A lone phenylalanine, set in a loop, is the only aromatic residue at this site on a Knr4/Smi1-like domain-containing protein from an unclassified Paenibacillus. Around it lie a methionine, leucines and many charged or polar side chains.

Target sequence: MVTWTTDYDEADIENVKMVEERLAIHFPQDYLNYTIKYQGGYPSPSNIMVDGRGSIQFICLLTFLAFDEFDILEKYNSVKKHIPSGLVPFGLGEDEHLFCFDYRSGSKPSVSLCKSDSDSGIEEVHVCNSFSELICKFY

The starting design, a 66-residue minibinder: GLSIEEQQRAVDAWALGDDDPKYRPYTKEQLAEMAAYILENDPELSKADRQWYQRVYERLEEEIAQ

A model of the two together, with the target as the first chain:
Amino acid sequence: MVTWTTDYDEADIENVKMVEERLAIHFPQDYLNYTIKYQGGYPSPSNIMVDGRGSIQFICLLTFLAFDEFDILEKYNSVKKHIPSGLVPFGLGEDEHLFCFDYRSGSKPSVSLCKSDSDSGIEEVHVCNSFSELICKFY
Amino acid sequence: GLSIEEQQRAVDAWALGDDDPKYRPYTKEQLAEMAAYILENDPELSKADRQWYQRVYERLEEEIAQ
């Protein structure tokens, strides 16, 4: 069972809609069911086993227009030149990893793990098929 | 004076965390004035962009008040 702790207020639905419009996506409902309440929050337990990477700690969910280092739009803007088009970060992982929704296959995104590093060694690894499945992977 | 496009770029750079110092020479007070100016003076501003500059303006005013 995953417990979430956050120092942020619940997300304003209008802020969620503004982020969706600026990114031209719709976030999946299973993610919204959690992140509106727990934006900027961190899970316990927080580890995820990722094929090809080993155990990666999930640090926190990104936020909706908090205009800080955990803001989805700020994070997307900072990394968009370095990650494949169609990936949208929603969570911060350890060692500068980003958990991203992958919209390249359609409107129901899978979850991938990316590094935001500017070097040509950018790696992307499939993690699972939904946010709900990701939650089941925490240990 | 800055054009409305230059003001939009400056406000957006703050809101999106763009660290290029070329686009970040302005105080929060100046950026709030720019956001207000954009809202009043850009006749082609979409509803979505109007909501964006309104939200950025509100956040800047909150930080100024701290």
């Amino acid at each position: 069972m995953v417990t979430w702790t956050t120092d942020y207020d619940e997300a304003d639905i209008e802020n969620v809609k503004m982020v969706e419009e600026r990114l031209a996506i719709h976030f999946p409902q299973d993610y919204l069911n959690y992140t509106i309440k727990y934006q900027g929050g961190y899970p316990s337990p927080s580890n995820i086993m990722v094929d090809g990477r080993g155990s990666i700690q999930f640090i926190c969910l990104l936020t909706f227009l908090a205009f800080d280092e955990f803001d989805i739009l700020e994070k997307y803007n900072s990394v968009k030149k370095h990650i494949p088009s169609g990936l949208v970060p929603f969570g911060l992982g350890e060692d500068e990893h980003l958990f991203c929704f992958d919209y390249r296959s359609g409107s129901k995104p899978s979850v991938s793990l990316c590094k935001s590093d500017s070097d040509s060694g950018i790696e992307e690894v499939h993690v699972c098929n939904s946010f709900s499945e990701l939650i089941c992977k925490f240990y | 004076g800055l054009s409305i496009e230059e003001q939009q770029r400056a406000v957006d750079a703050w809101a999106l965390g763009d660290d290029d110092p070329k686009y970040r020479p302005y105080t929060k007070e100046q950026l709030a004035e720019m956001a207000a100016y954009i809202l009043e003076n850009d006749p082609e501003l979409s509803k979505a962009d109007r909501q964006w500059y309104q939200r950025v303006y509100e956040r800047l005013e909150e930080e100024i008040a701290q």

None of these binders has been made or assayed, so every structure and every effect on binding is a prediction. The phenylalanine is the target's F67. Mutations always refer to the binder, and each variant is built on the running best and compared with it. At first that is the starting design, which has no reliably modelled position on the target.

## Variant 1: W52→Q

W52→Q, in the binder's third helix, ranks lower. A large aromatic ring gives way to a polar amide, reducing the surface available for hydrophobic contact. Neither design docks convincingly, so no particular contact can be blamed. W52 stays.

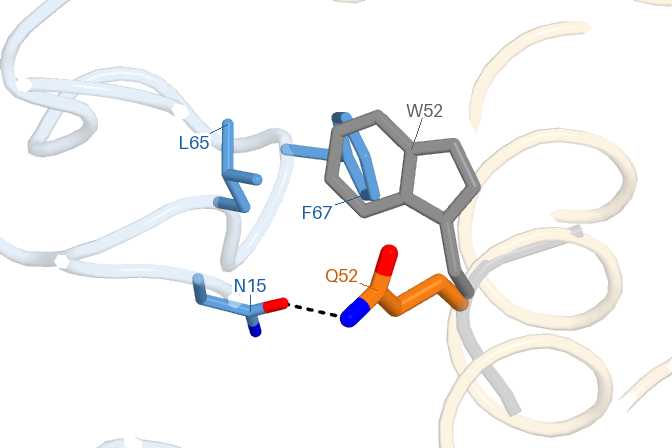
W52→Q near target N15, L65 and F67, with the old side chain in gray, the new one in orange and target residues in blue. Each close-up shows one of several predicted models, with close polar atoms joined by dashes; a bond that most other predictions lack is treated as absent in the text.

## Variant 2: E58→D and R59→K

With E58→D and R59→K in the third helix, predicted binding is improved. Both keep their charge, but the binder now has a defined pose, with K59 lying against target F67 and D58 making no consistent contact. Lysine's carbon chain may suit the ring, though the two effects cannot be separated. This becomes the running best.

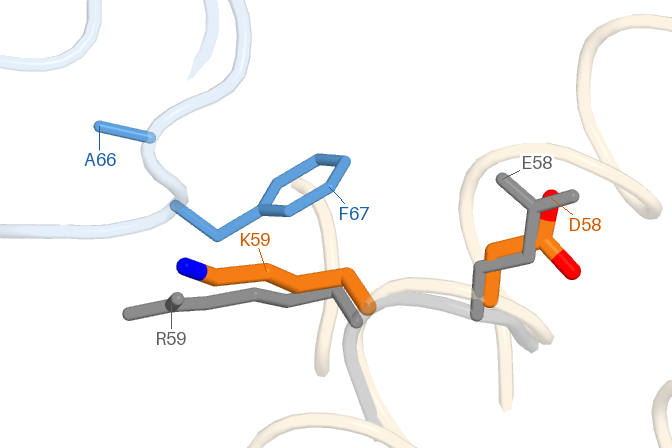
R59→K and E58→D, with target A66 and F67.

## Variant 3: D12→Y, L16→M and Q51→P

The combination of D12→Y, L16→M and Q51→P ranks far lower. In the first helix, binder D12 grazed target R22, while L16 rested on target L73 and N77 and hydrogen-bonded to N77 through its backbone. Q51 brushed target E14 and M18 from the third helix. The pose becomes uncertain. Proline could disrupt that helix, but any of the three might be responsible.

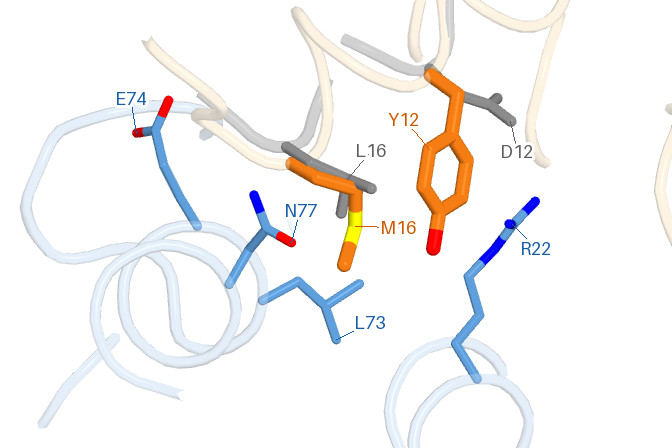
L16→M and D12→Y, with target R22, L73, E74 and N77.

## Variant 4: A48→Y and R55→P

Predicted binding is much weaker with A48→Y and R55→P, both in the third helix. A48 only skimmed target E21, but R55 lay against target M18, L65 and F67 and hydrogen-bonded to the L65 backbone. Proline offers neither that reach nor a hydrogen-bond donor, which may help explain why no reliable pose remains.

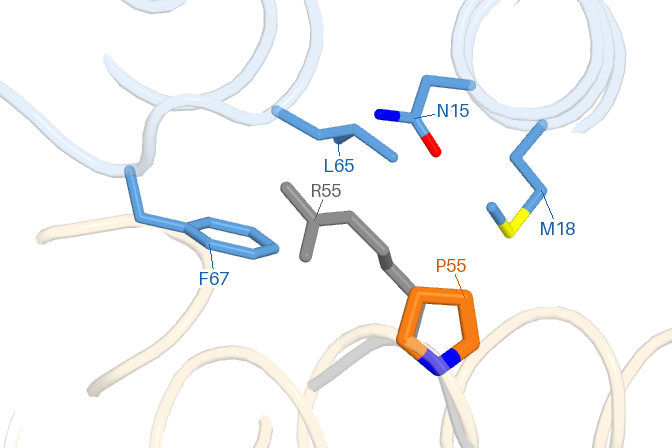
R55→P overlaid on the earlier pose, beside target N15, M18, L65 and F67.

## Variant 5: D49→F and V56→R

D49→F with V56→R, again in the third helix, ranks far worse. D49 had no regular partner, whereas V56 sat against target F67. A compact nonpolar side chain suits an aromatic face, and a long charged one may not fit there. The docking becomes uncertain, with the share due to F49 unknown.

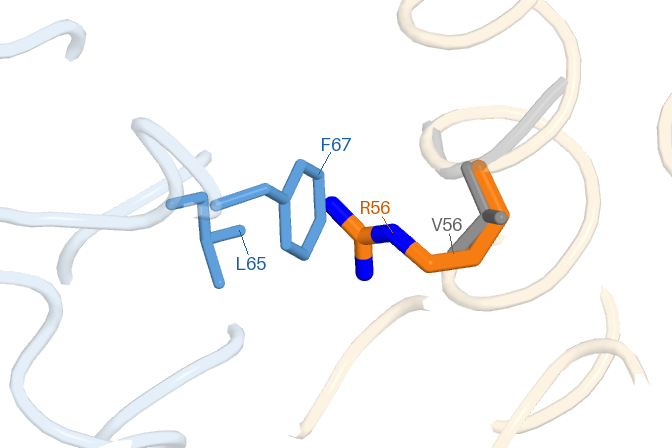
V56→R overlaid on the earlier pose, beside target L65 and F67.

## Variant 6: A15→Q and R55→W

The variant carrying A15→Q and R55→W is predicted to bind much worse. A15, in the first helix, met target F67 from one direction and R55 from another. Glutamine adds polar bulk, and rigid tryptophan may be unable to reproduce arginine's hydrogen bond to the target L65 backbone. Either could account for the loss of a defined pose.

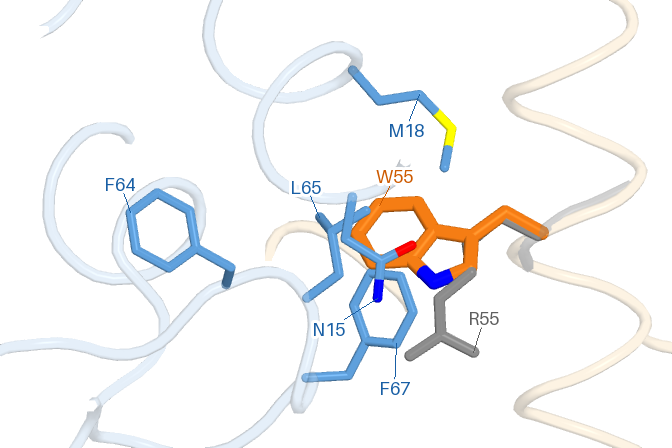
R55→W overlaid on the earlier pose, beside target N15, M18, F64, L65 and F67.

## Variant 7: D18→E and K59→R

Together, D18→E and K59→R rank lower. Binder D18, in the loop after the first helix, lightly touched target N77, and K59 leaned on target F67. Restoring the original arginine brings back an uncertain pose. That fits a preference for lysine over arginine, but the longer acid at 18 could also be the cause.

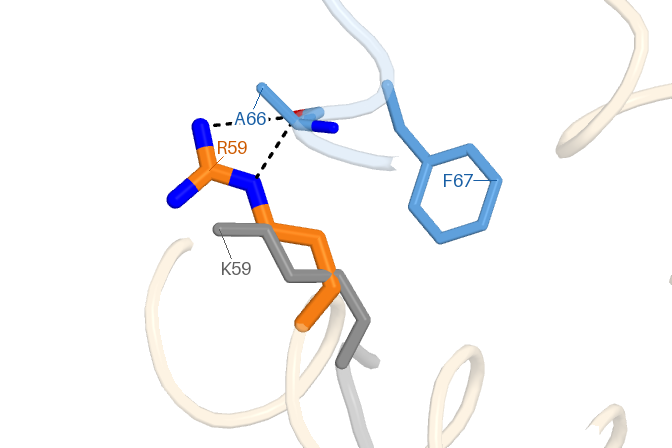
K59→R, with target A66 and F67.

## Variant 8: D18→E and R55→S

Predicted binding is greatly reduced by D18→E with R55→S, and the model cannot place the binder reliably. Serine is probably too short to cover target M18, L65 and F67 as arginine did. The drop exceeds that of variant 7, which shares the loop mutation, hinting that position 55 matters.

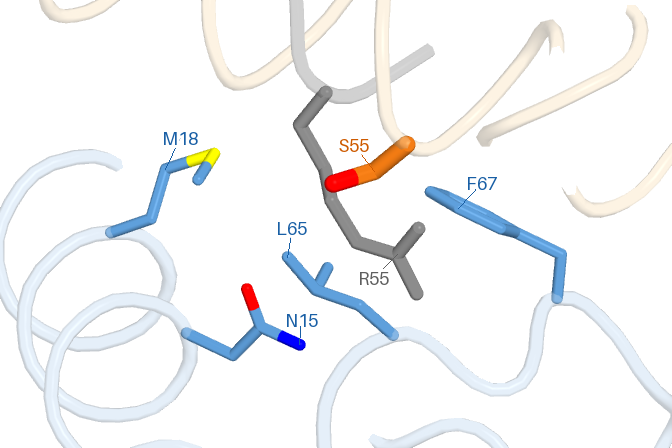
R55→S, with target N15, M18, L65 and F67.

## Variant 9: P25→K and A48→S

P25→K with A48→S is predicted to bind better. Loop position 25 makes no lasting target contact with either side chain. At 48, serine's hydroxyl turns a faint touch on target E21 into a hydrogen bond, and binder D49 gains a salt bridge with target R22. These polar contacts plausibly explain the gain, though K25 may help indirectly. Both mutations are carried forward.

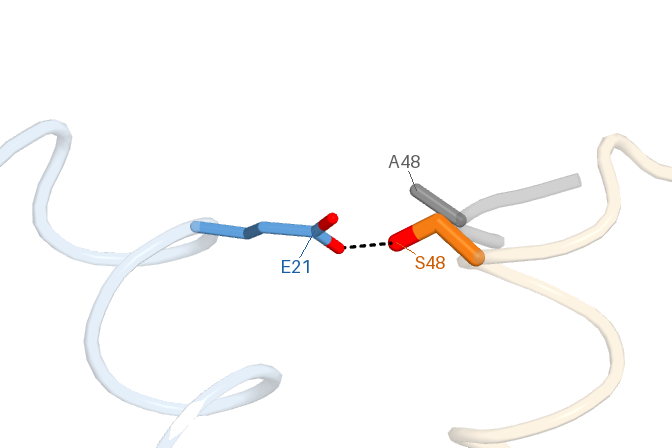
A48→S, with target E21.

## Variant 10: D12→R and W52→A

Pairing D12→R with W52→A ranks far lower and leaves no dependable pose. W52 spanned target R22, F67 and L73, a surface that alanine's methyl group cannot cover. Binder position 12 also turns positive beside target R22, inviting repulsion. Both are reasonable suspects.

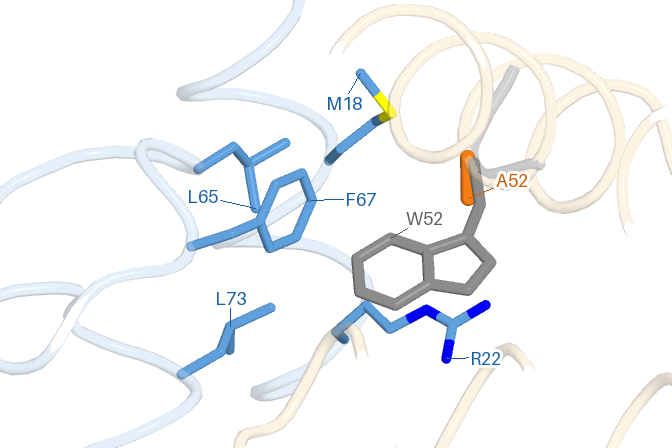
W52→A overlaid on the earlier pose, beside target M18, R22, L65, F67 and L73.

## Variant 11: K59→E

With K59→E alone, predicted binding is stronger. Glutamate lies against target F67 just as lysine did, so this third-helix position does not need a positive charge. The contacts do not explain why the acid is preferred. E59 joins the running best.

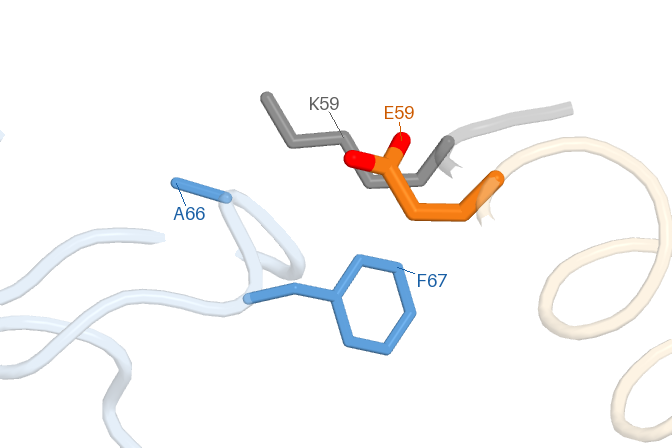
K59→E, with target A66 and F67.

## Variant 12: G17→R and D18→N

The loop mutations G17→R and D18→N rank much worse. Binder G17 and D18 had only glancing contacts with target E74 and N77, respectively, yet the pose becomes unreliable. Glycine may allow a backbone turn that arginine disfavors, or the acid's charge may matter. Such light contacts cannot settle the question.

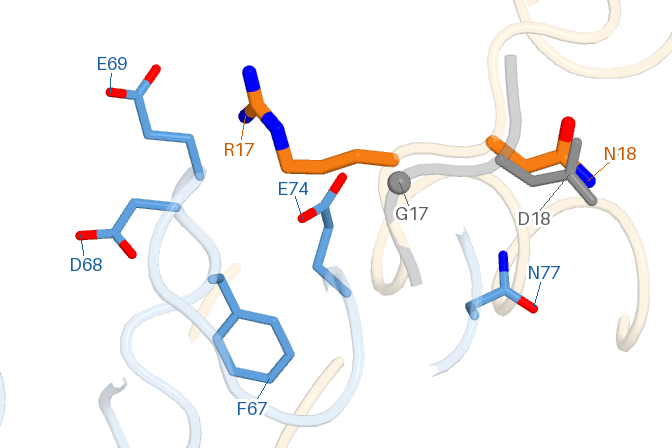
G17→R and D18→N, with target F67, D68, E69, E74 and N77.

## Variant 13: W14→F, D18→E and R55→F

Combining W14→F, D18→E and R55→F makes predicted binding far weaker. Binder W14, in the first helix, touched target F67, and D18 grazed target N77. R55 covered target M18 and F67 while hydrogen-bonding to the L65 backbone, a bond that phenylalanine's side chain cannot make. No clear pose survives, and the cause cannot be narrowed to one mutation.

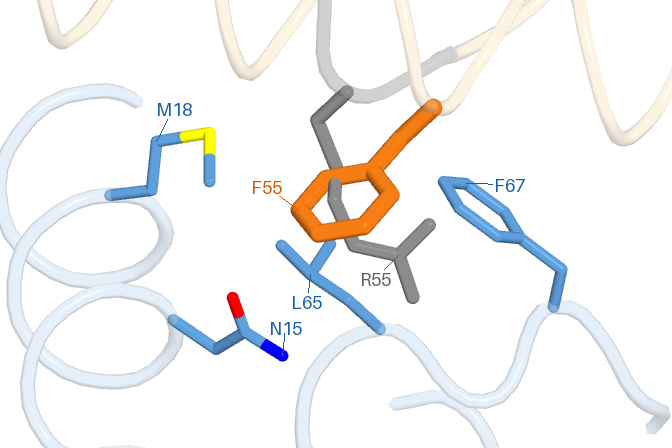
R55→F, with target N15, M18, L65 and F67.

## Variant 14: D49→N

On its own, D49→N ranks far lower, and the docking becomes uncertain. Asparagine has nearly the shape of aspartate but no charge, so it cannot keep the salt bridge to target R22. In this design, that charge pair appears important for holding the third helix in place.

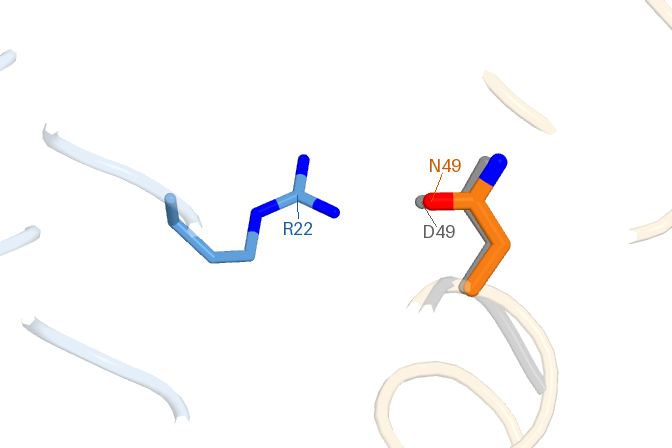
D49→N overlaid on the earlier pose, beside target R22.

## Variant 15: Q8→K, D12→E and D49→N

Q8→K, D12→E and D49→N together are predicted to bind far better. The binder shifts on the target. In the first helix, E12 keeps the salt bridge that binder D12 had by now formed with target R22, and its longer chain also rests on R22 and M18. K8 brushes R22, where Q8 had no stable contact. N49 gives up its bridge and lightly touches target E14, N15 and M18.

Elsewhere, binder R9 settles against target R22 despite their like charges, and L16 gains target E74 while losing its packing against N77. Binder A15 leaves target F67, and W52 leaves R22.

Since D49→N alone ranks far lower, its effect evidently depends on the first-helix mutations. Perhaps E12 engages R22 well enough to free position 49. All three are carried forward.

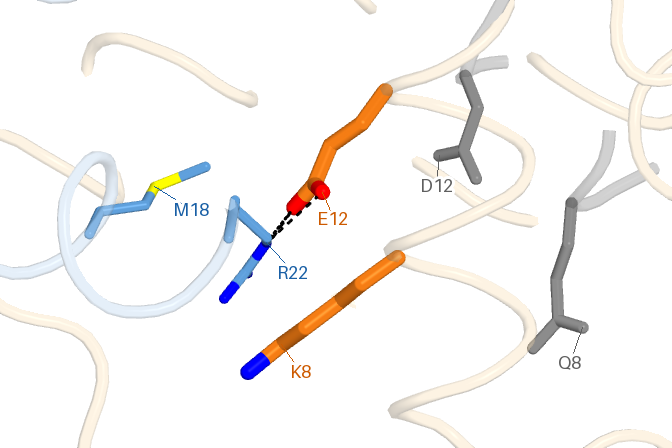
D12→E and Q8→K, with target M18 and R22.

## Variant 16: S48→Q and R55→N

Predicted binding is much reduced with S48→Q and R55→N. In the shifted pose, S48 hydrogen-bonded to target D12 and N15. The longer glutamine still lies against target D12 but bonds to the backbone of target E10 and D12 instead, and N55 keeps contact with target F67.

Binder S46 trades its contact with target E14 for a hydrogen bond to target D12. Binder D18 loses its packing against target N77, and W52 against target M18. The new hydrogen bonds seem not to repay the lost packing.

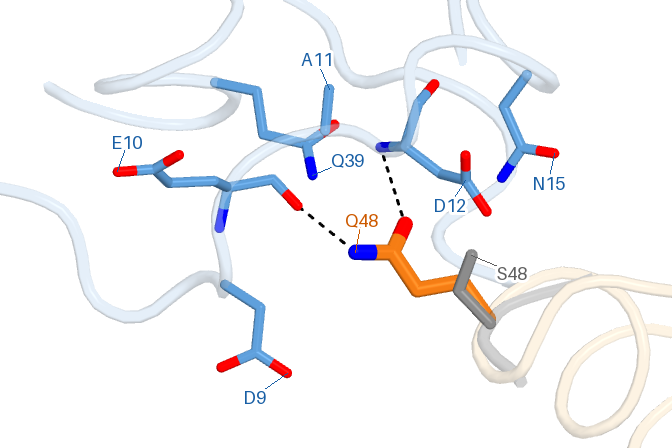
S48→Q with the old binder overlaid on the new pose, among target D9, E10, A11, D12, N15 and Q39.

## Variant 17: S48→A and N49→D

Two reversions, S48→A and N49→D, rank far worse. Alanine cannot hydrogen-bond to target D12 and N15 and sits against target E21 instead, while D49 finds no lasting partner. The binder shifts, regaining older contacts: A15 with target F67, L16 with N77 and W52 with R22. Binder R9 leaves target R22, and E12 leaves target M18. This suggests that S48, N49 or both support the newer arrangement.

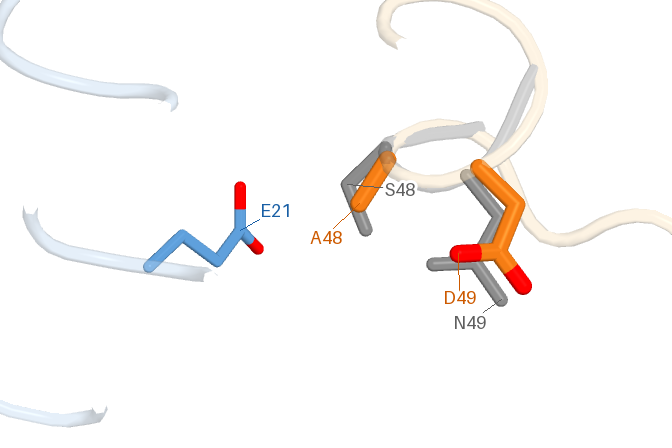
S48→A and N49→D with the old binder overlaid on the new pose, beside target E21.

## Variant 18: D19→Y and R55→L

D19→Y with R55→L is predicted to bind much worse. In the binder's loop, D19 formed a salt bridge with target K81, whereas tyrosine makes no consistent contact. L55 keeps target F67 and adds M18, but binder W52 loses F67 and L16 loses target E74. The extra hydrophobic contact apparently cannot offset these losses.

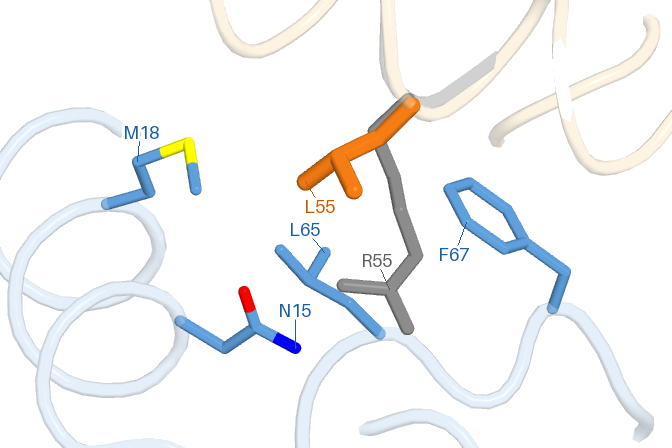
R55→L with the old binder overlaid on the new pose, beside target N15, M18, L65 and F67.

## What the target wants

The best design overall is variant 15, which ranks far higher than the start and has a confidently predicted interface. Relative to the start, it carries Q8→K, D12→E, P25→K, A48→S, D49→N, E58→D and R59→E.

Final sequence: GLSIEEQKRAVEAWALGDDDPKYRKYTKEQLAEMAAYILENDPELSKSNRQWYQRVYDELEEEIAQ

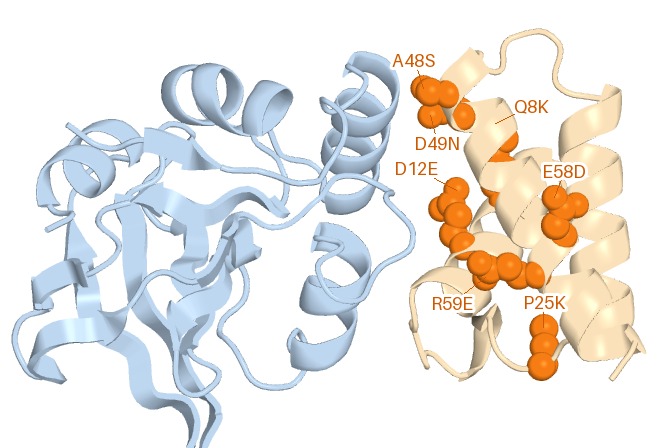
The final complex, with the target in pale blue, the binder in pale orange and side chains that differ from the start as orange spheres.

The predictions favor a third helix that surrounds target F67. It uses a large aromatic at 52, which also covers target M18 and L65, a long arginine at 55, a compact valine at 56 and glutamate in preference to lysine at 59. Near the start of that helix, a small hydroxyl at 48 hydrogen-bonds to target D12 and N15, while binder S46 rests on target E14.

On the first helix, the favored design has glutamate at 12 to pair with target R22 and reach M18, with binder R9 alongside. Leucine at 16 meets target L73 and E74, and its backbone bonds to N77. In the following loop, aspartates at 18 and 19 pair with target K80 and K81.

The predictions argue against proline in the third helix, shrinking W52, replacing R55, enlarging A15 or V56, and altering the loop from 17 to 19, although most of this evidence comes from combined mutations. Position 49 depends on context: removing its charge is favored only alongside K8 and E12, where target R22 has a closely fitting acidic partner on the first helix.